Biochemist: How does the starting minibinder sit on its target, a BLUF domain-containing protein from Sphingomonadaceae?

Target: MYLRLVYISTMRRPLDEAECTQILAASRRNNGADGITGLLVAGGNRFLQLLEGPAAVVERCFHRIGRDPRHFAVVTLDRRETSERQCPDWAMGFLPGGCAADGASLGEIVEALVGPIADKNLKAQFTGFAQIQSAA

Starting design: SSEEVIELIRKSLERLRSNYEERGDDEHARFISKLLSMDNWADIDIDELRPLREQDDIFQTEVEAVMTHIAALRQLQ

Backbone model:
């Protein structure tokens, strides 16, 4: 059984590409050891994140994330126990969005990231997020 | 399924209304009640929600969550 947690939060300040890359590298190291997989997307002044893995480690990771000074006002979009993992082979991914990216929109970036995910509701949360951030 | 996202929208709207009620903001609580009474939540005008993000830093992420769920519902229909 896995815990799947999708949450949205508000950035305290804009992050540049180097900071996003550092966050991704640290997440891959830490979450790989704990069996946590997921997805991180940034757009506008919000983060949208998926965490998936054994419940105890996901809960500890989520508590640790809640204390990270780079964001605040963390709101759970979806929390469910599941027998199937949607991101079994992925470490945390993060692509810069919300700025004028070279040749790619946030929507295009998100569509590529969620392509392997089978759960339509989970994909729609991410593609919906990209739509909201792009319209703003 | 659409039914799962519909339930997430209901929970998010109810939580937002409860937060406004706790603060004594009856005008915004009444607005959320009006949204909850709509026949099809995919028809909620997301632009009516955007100003709420600007009026209350504590609730801005909660409003964004509702907007995200509505956008998700539209993509499933």
């Amino acid at each position: 059984m896995y815990l799947r947690l999708v949450y949205i939060s508000t950035m305290r300040r804009p992050l540049d590409e180097a900071e996003c890359t550092q966050i991704l590298a640290a997440s891959r190291r830490n979450n790989g050891a704990d069996g946590i997989t997921g997805l991180l997307v940034a757009g506008g002044n919000r983060f949208l994140q998926l965490l998936e893995g054994p419940a105890a480690v996901v809960e500890r990771c989520f508590h640790r994330i809640g204390r990270d000074p780079r964001h605040f006002a963390v709101v759970t979009l979806d929390r469910r126990e599941t027998s199937e993992r949607q991101c079994p082979d992925w470490a945390m991914g993060f692509l810069p969005g919300g700025c004028a990216a070279d040749g790619a929109s946030l929507g295009e970036i998100v569509e590529a990231l969620v392509g392997p995910i089978a759960d339509k509701n989970l994909k729609a949360q991410f593609t919906g997020f990209a739509q909201i951030q792009s319209a703003a | 399924s659409s039914e799962e996202v519909i339930e997430l929208i209901r929970k998010s709207l109810e939580r937002l209304r409860s937060n406004y009620e706790e603060r004594g903001d009856d005008e915004h609580a009444r607005f959320i009640s009006k949204l909850l009474s709509m026949d099809n939540w995919a028809d909620i005008d997301i632009d009516e929600l955007r100003p709420l993000r600007e009026q209350d830093d504590i609730f801005q992420t909660e409003v964004e969550a509702v907007m995200t769920h509505i956008a998700a519902l539209r993509q499933l229909q």

Structural biologist: Mostly through helix 4. Binder T61 and H69 lie against the target's strands, E64 forms a salt bridge with target R46, and the stretch from M67 to L76 meets the helical target residues between K120 and I132. Binder helix 1 adds contacts around target D78 and N121. All structures and outcomes here are computer predictions, not measurements.

Biochemist: What does the first step, R53M with E62D, do?

Structural biologist: It is predicted to impair binding severely. Methionine removes a positive charge on helix 3 near target R46 but finds no lasting contact, while either acid at 62 only grazes target V75. These contacts don't explain the loss, and neither substitution can be blamed alone. The starting design remains the baseline.

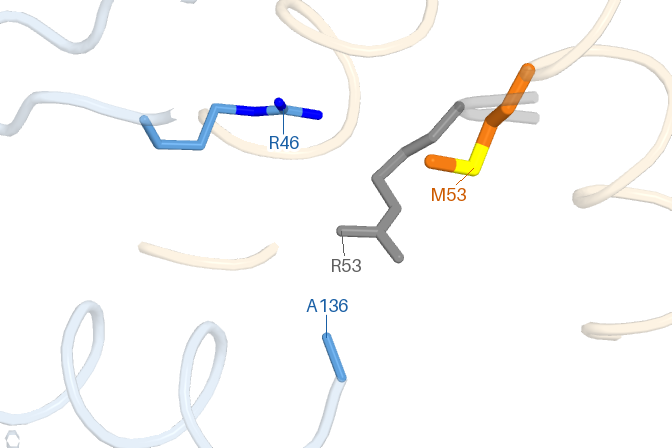
R53M near target R46 and A136, with the old side chain gray, the new one orange and target residues blue. The close-ups each come from a single predicted structure, whose polar contacts are dashed; the discussion ignores those that don't recur across predictions.

Biochemist: And E64D, in helix 4?

Structural biologist: That is predicted to improve binding, and it enters the baseline. Aspartate gives up contact with target I8 but keeps the salt bridge to R46 and hydrogen bond to Q133. The shorter side chain may hold its charge between those partners with less flexibility.

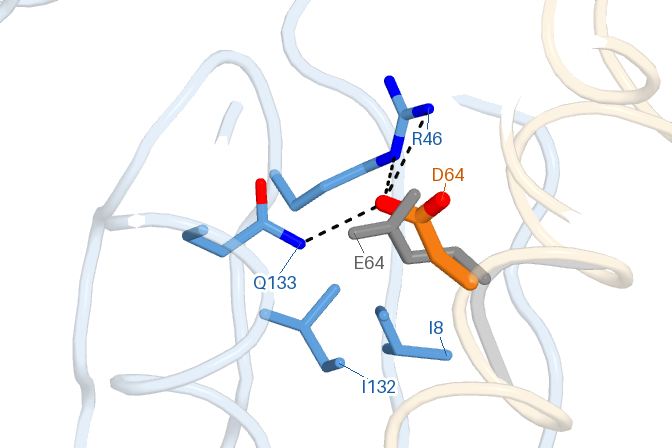
E64D with target I8, R46, I132 and Q133.

Biochemist: What about D64I at the same position?

Structural biologist: The modelled interaction gets much weaker. Isoleucine rests against target R46 and I132 but can form neither the salt bridge nor the hydrogen bond to Q133. Nonpolar contact seems a poor replacement for a carboxylate here, so D64 stays.

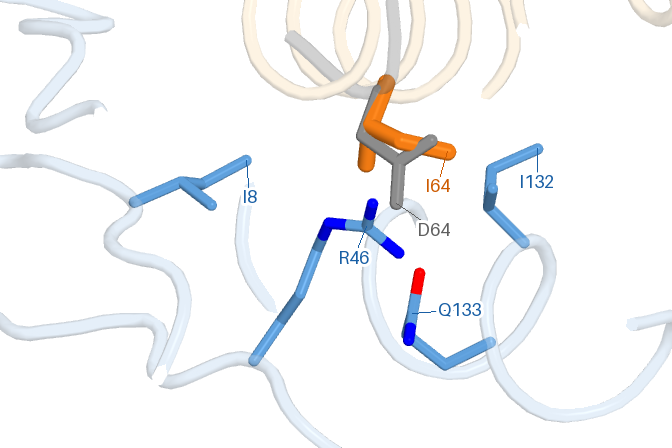
D64I with target I8, R46, I132 and Q133.

Biochemist: How do L8F and T61D fare together?

Structural biologist: They score far below the baseline. On helix 1, phenylalanine touches target L77 instead of D78. Aspartate at 61 keeps the hydrogen bond to target T10, but loses I8 and S9 and moves its backbone hydrogen bond from A73 to V74. Binder H69 also loses its bond to target L77's backbone. Burying a charge against the strands may be costly, though this step doesn't isolate that.

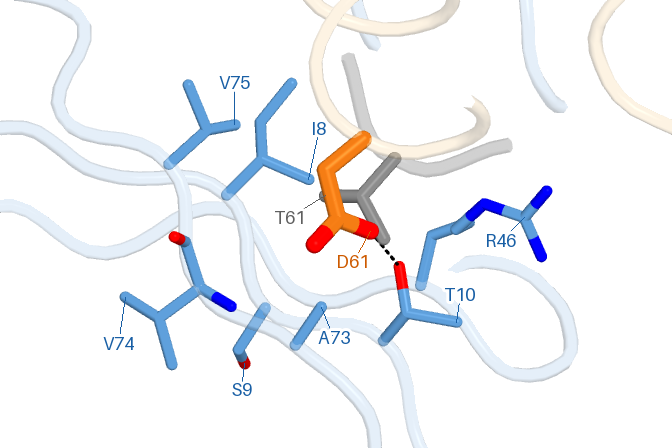
T61D with target I8, S9, T10, A73, V74 and V75.

Biochemist: Further along helix 4, what does M67I do?

Structural biologist: It is predicted to be deleterious. Both side chains lean on target I132, so the contacts give no clear reason. Flexible methionine may fit there more easily than branched isoleucine.

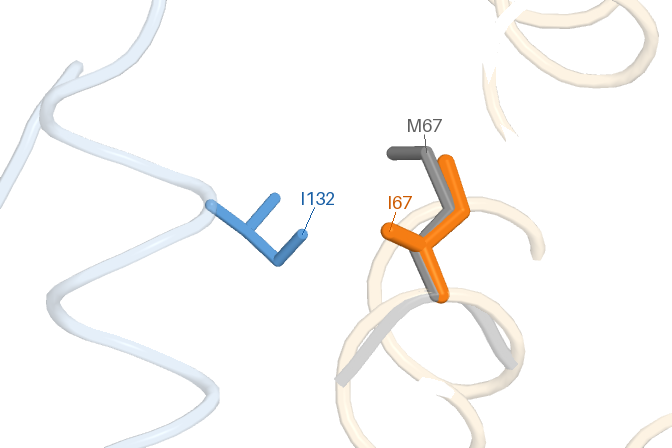
M67I beside target I132.

Biochemist: And R15N, in helix 1?

Structural biologist: That is predicted to be neutral, and it isn't kept. Arginine only brushes target V75 and T76, asparagine has no consistent partner, and binder D57 loses contact with target F72. These contacts apparently contribute little.

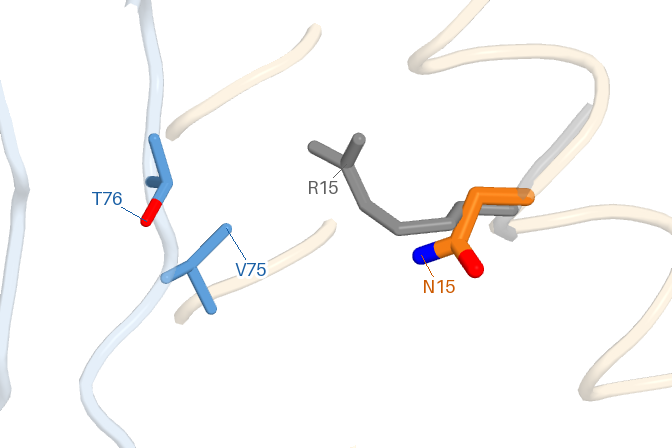
R15N near target V75 and T76.

Biochemist: What happens with S1L, at the binder's N-terminus?

Structural biologist: The predicted effect is negative. A backbone hydrogen bond from serine to target N121 gives way to a glancing touch. Leucine has the same backbone atoms, so its bulk perhaps shifts how the terminus sits.

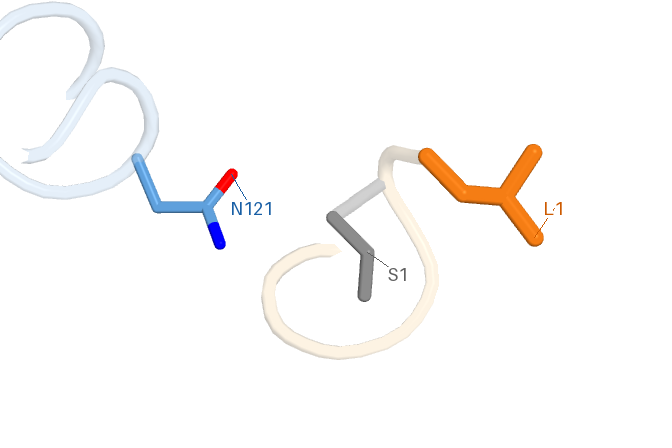
S1L beside target N121.

Biochemist: How about I46V, in helix 3?

Structural biologist: It scores about level with the baseline, which keeps isoleucine. Valine is one carbon smaller and still reaches target I132, suggesting that either hydrophobic residue serves.

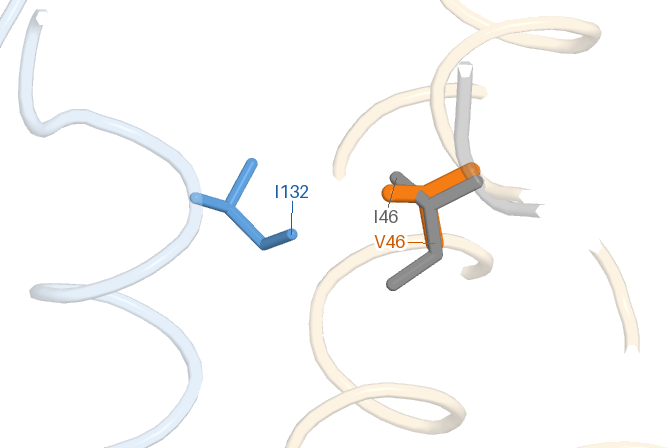
I46V beside target I132.

Biochemist: And Q75S, near the end of helix 4?

Structural biologist: The modelled interaction is essentially unchanged, and glutamine stays. Its hydrogen bonds to target T127 and Q131 disappear with serine, which merely skims A124 and T127. Those bonds may be worth little because water can replace them.

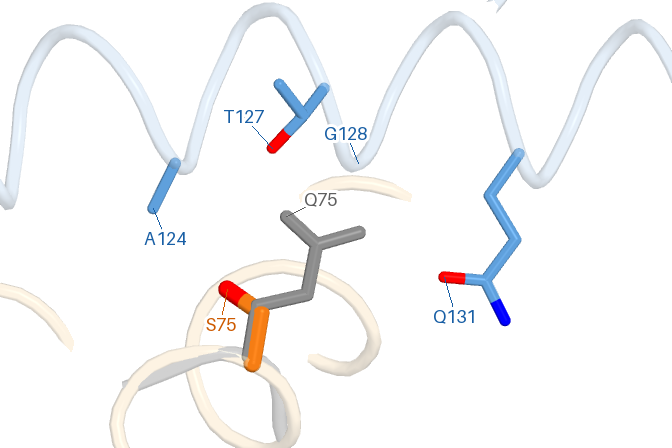
Q75S with target A124, T127, G128 and Q131.

Biochemist: What does L8Y do?

Structural biologist: It is predicted to impair binding. Tyrosine retains leucine's contact with target D78, hydrogen-bonds to it and reaches L77, while binder Q75 loses its packing against target T127. The added contacts don't pay off, possibly because a ring is too bulky here.

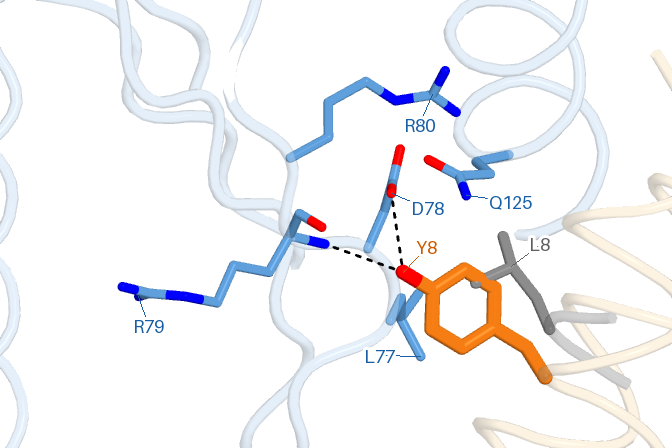
L8Y with target L77, D78, R79, R80 and Q125.

Biochemist: How does E4Y combined with Q75N compare?

Structural biologist: The pair is predicted to be beneficial, and both join D64 in the baseline. On helix 1, glutamate hydrogen-bonds to target N121 but lies near the similarly charged D119. Tyrosine instead hydrogen-bonds to target D78 and lies against D78, R80 and N121. Asparagine at 75 preserves the bonds to target T127 and Q131. Less repulsion and broader packing could explain the gain, but neither substitution is tested alone.

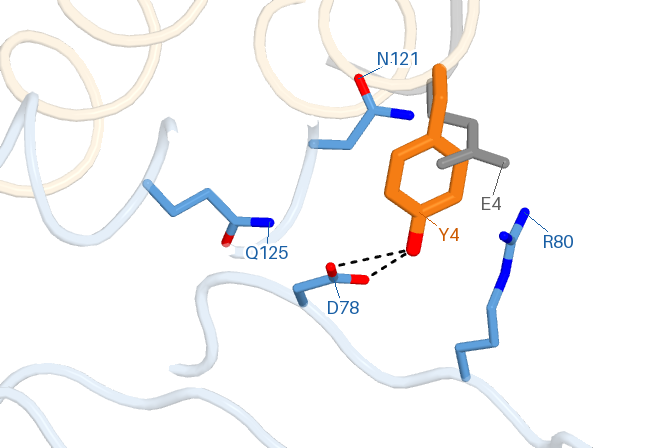
E4Y with target D78, R80, N121 and Q125.

Biochemist: From there, what about D57H, early in helix 4?

Structural biologist: The predicted effect is neutral, so aspartate remains. It touches target F72, whereas histidine makes no stable contact, again suggesting that this edge of the interface matters little.

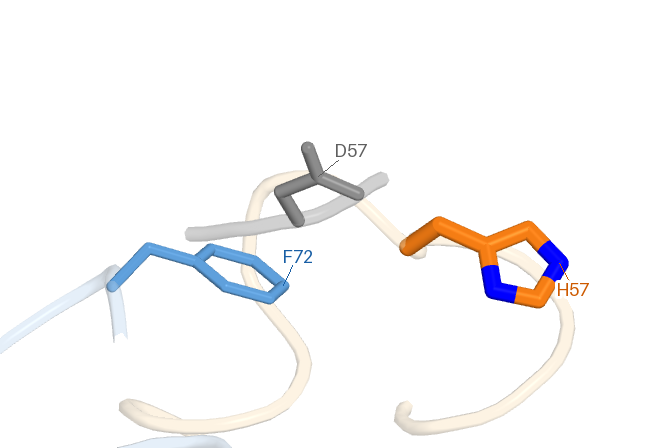
D57H near target F72.

Biochemist: And L76K, at that helix's other end?

Structural biologist: The modelled interaction gets weaker. Leucine nestles against target K120, N121 and A124. Lysine gains a hydrogen bond to N121 but loses K120, and binder A72 parts from target Q125. A nonpolar side chain probably suits this patch better than a positive charge near K120.

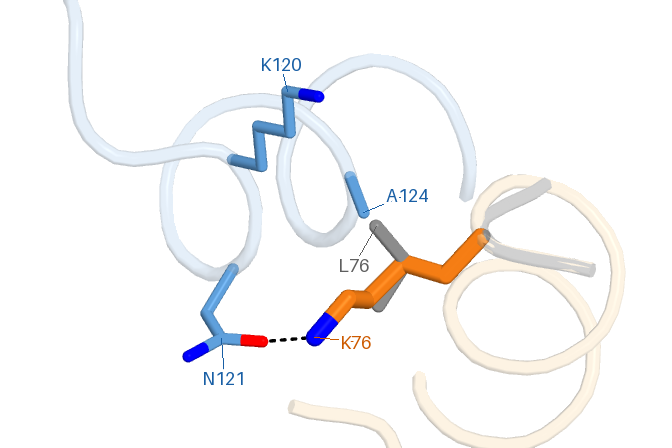
L76K with target K120, N121 and A124.

Biochemist: What comes of I46Q with A71L?

Structural biologist: Together they are predicted to be strongly deleterious. Glutamine at 46 nearly loses isoleucine's contact with target I132. Leucine at 71, in helix 4, keeps alanine's contacts with target G128 and I132 and adds Q131. Lost hydrophobic cover, crowding or both could be responsible.

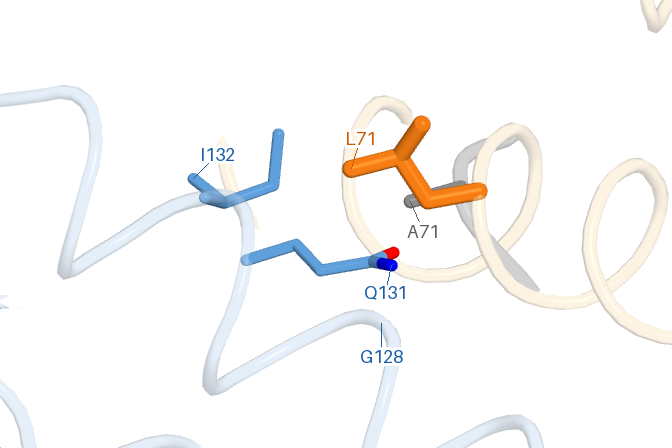
A71L with target G128, Q131 and I132.

Biochemist: And V5Q with T61Y?

Structural biologist: That design scores below the baseline. On helix 1, valine's packing against target N121 dwindles to a light touch with glutamine. Tyrosine at 61 still meets target A73 and V75, but loses I8, S9 and threonine's hydrogen bonds, while binder Q60 lets go of target R46. The ring may not fit threonine's niche, although V5Q could share the blame.

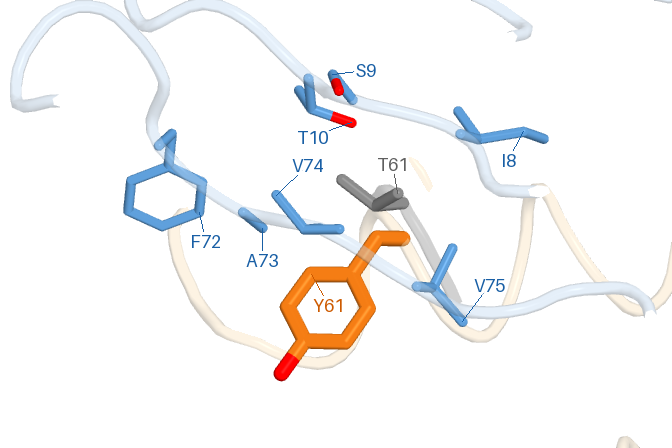
T61Y with target I8, S9, T10, A73 and V75.

Biochemist: What does A71I do?

Structural biologist: It is predicted to be neutral and isn't carried forward. Isoleucine adds target Q131 to alanine's contacts, but binder I46 loses target I132, and binder N75 loses its hydrogen bond to target T127. Gains and losses may cancel. Some bulk seems tolerable at 71, which casts suspicion on I46Q in the earlier pair, though leucine and isoleucine differ in shape.

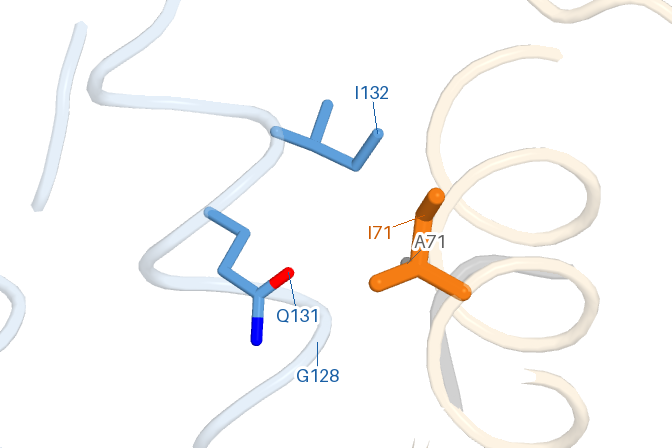
A71I with target G128, Q131 and I132.

Biochemist: Which design comes out best overall?

Structural biologist: The one carrying E4Y, E64D and Q75N, whose predicted binding is far better than the starting design's, with a confidently modelled interface.

Final design: SSEYVIELIRKSLERLRSNYEERGDDEHARFISKLLSMDNWADIDIDELRPLREQDDIFQTEVDAVMTHIAALRNLQ

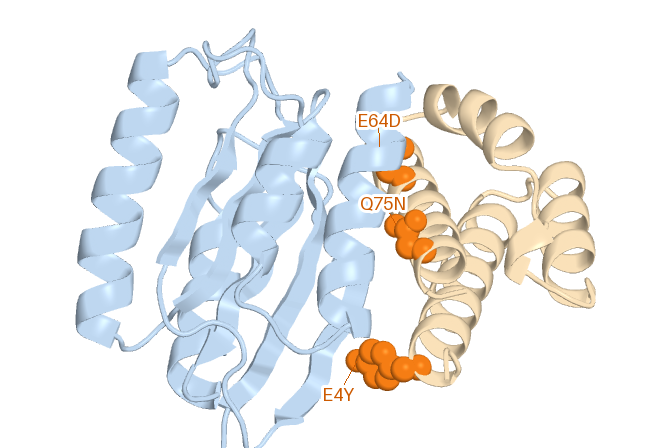
The whole final complex, with the target pale blue, the binder pale orange and the side chains from E4Y, E64D and Q75N as orange spheres.

Biochemist: So what does this target want from a binder?

Structural biologist: The predictions favor an interface carried by helix 4. Its clearest need is an acid at binder 64, preferably aspartate, facing target R46 and Q133. Small, hydrogen-bonding threonine at 61 appears to suit the target's strands, though its replacements come only in pairs. Hydrophobic binder residues are favored along the target's helical surface: methionine at 67 and isoleucine or valine at 46 against target I132, and leucine at 76 beside target K120. At the binder's other end, the preferences are serine at 1, leucine at 8 and tyrosine at 4, the last judged only alongside N75.

Binder positions 15, 57 and 75 tolerate the replacements tried, and 71 accepts isoleucine. The predictions argue against a nonpolar residue at 64, an acid or large ring at 61, aromatics at 8, isoleucine at 67 and lysine at 76.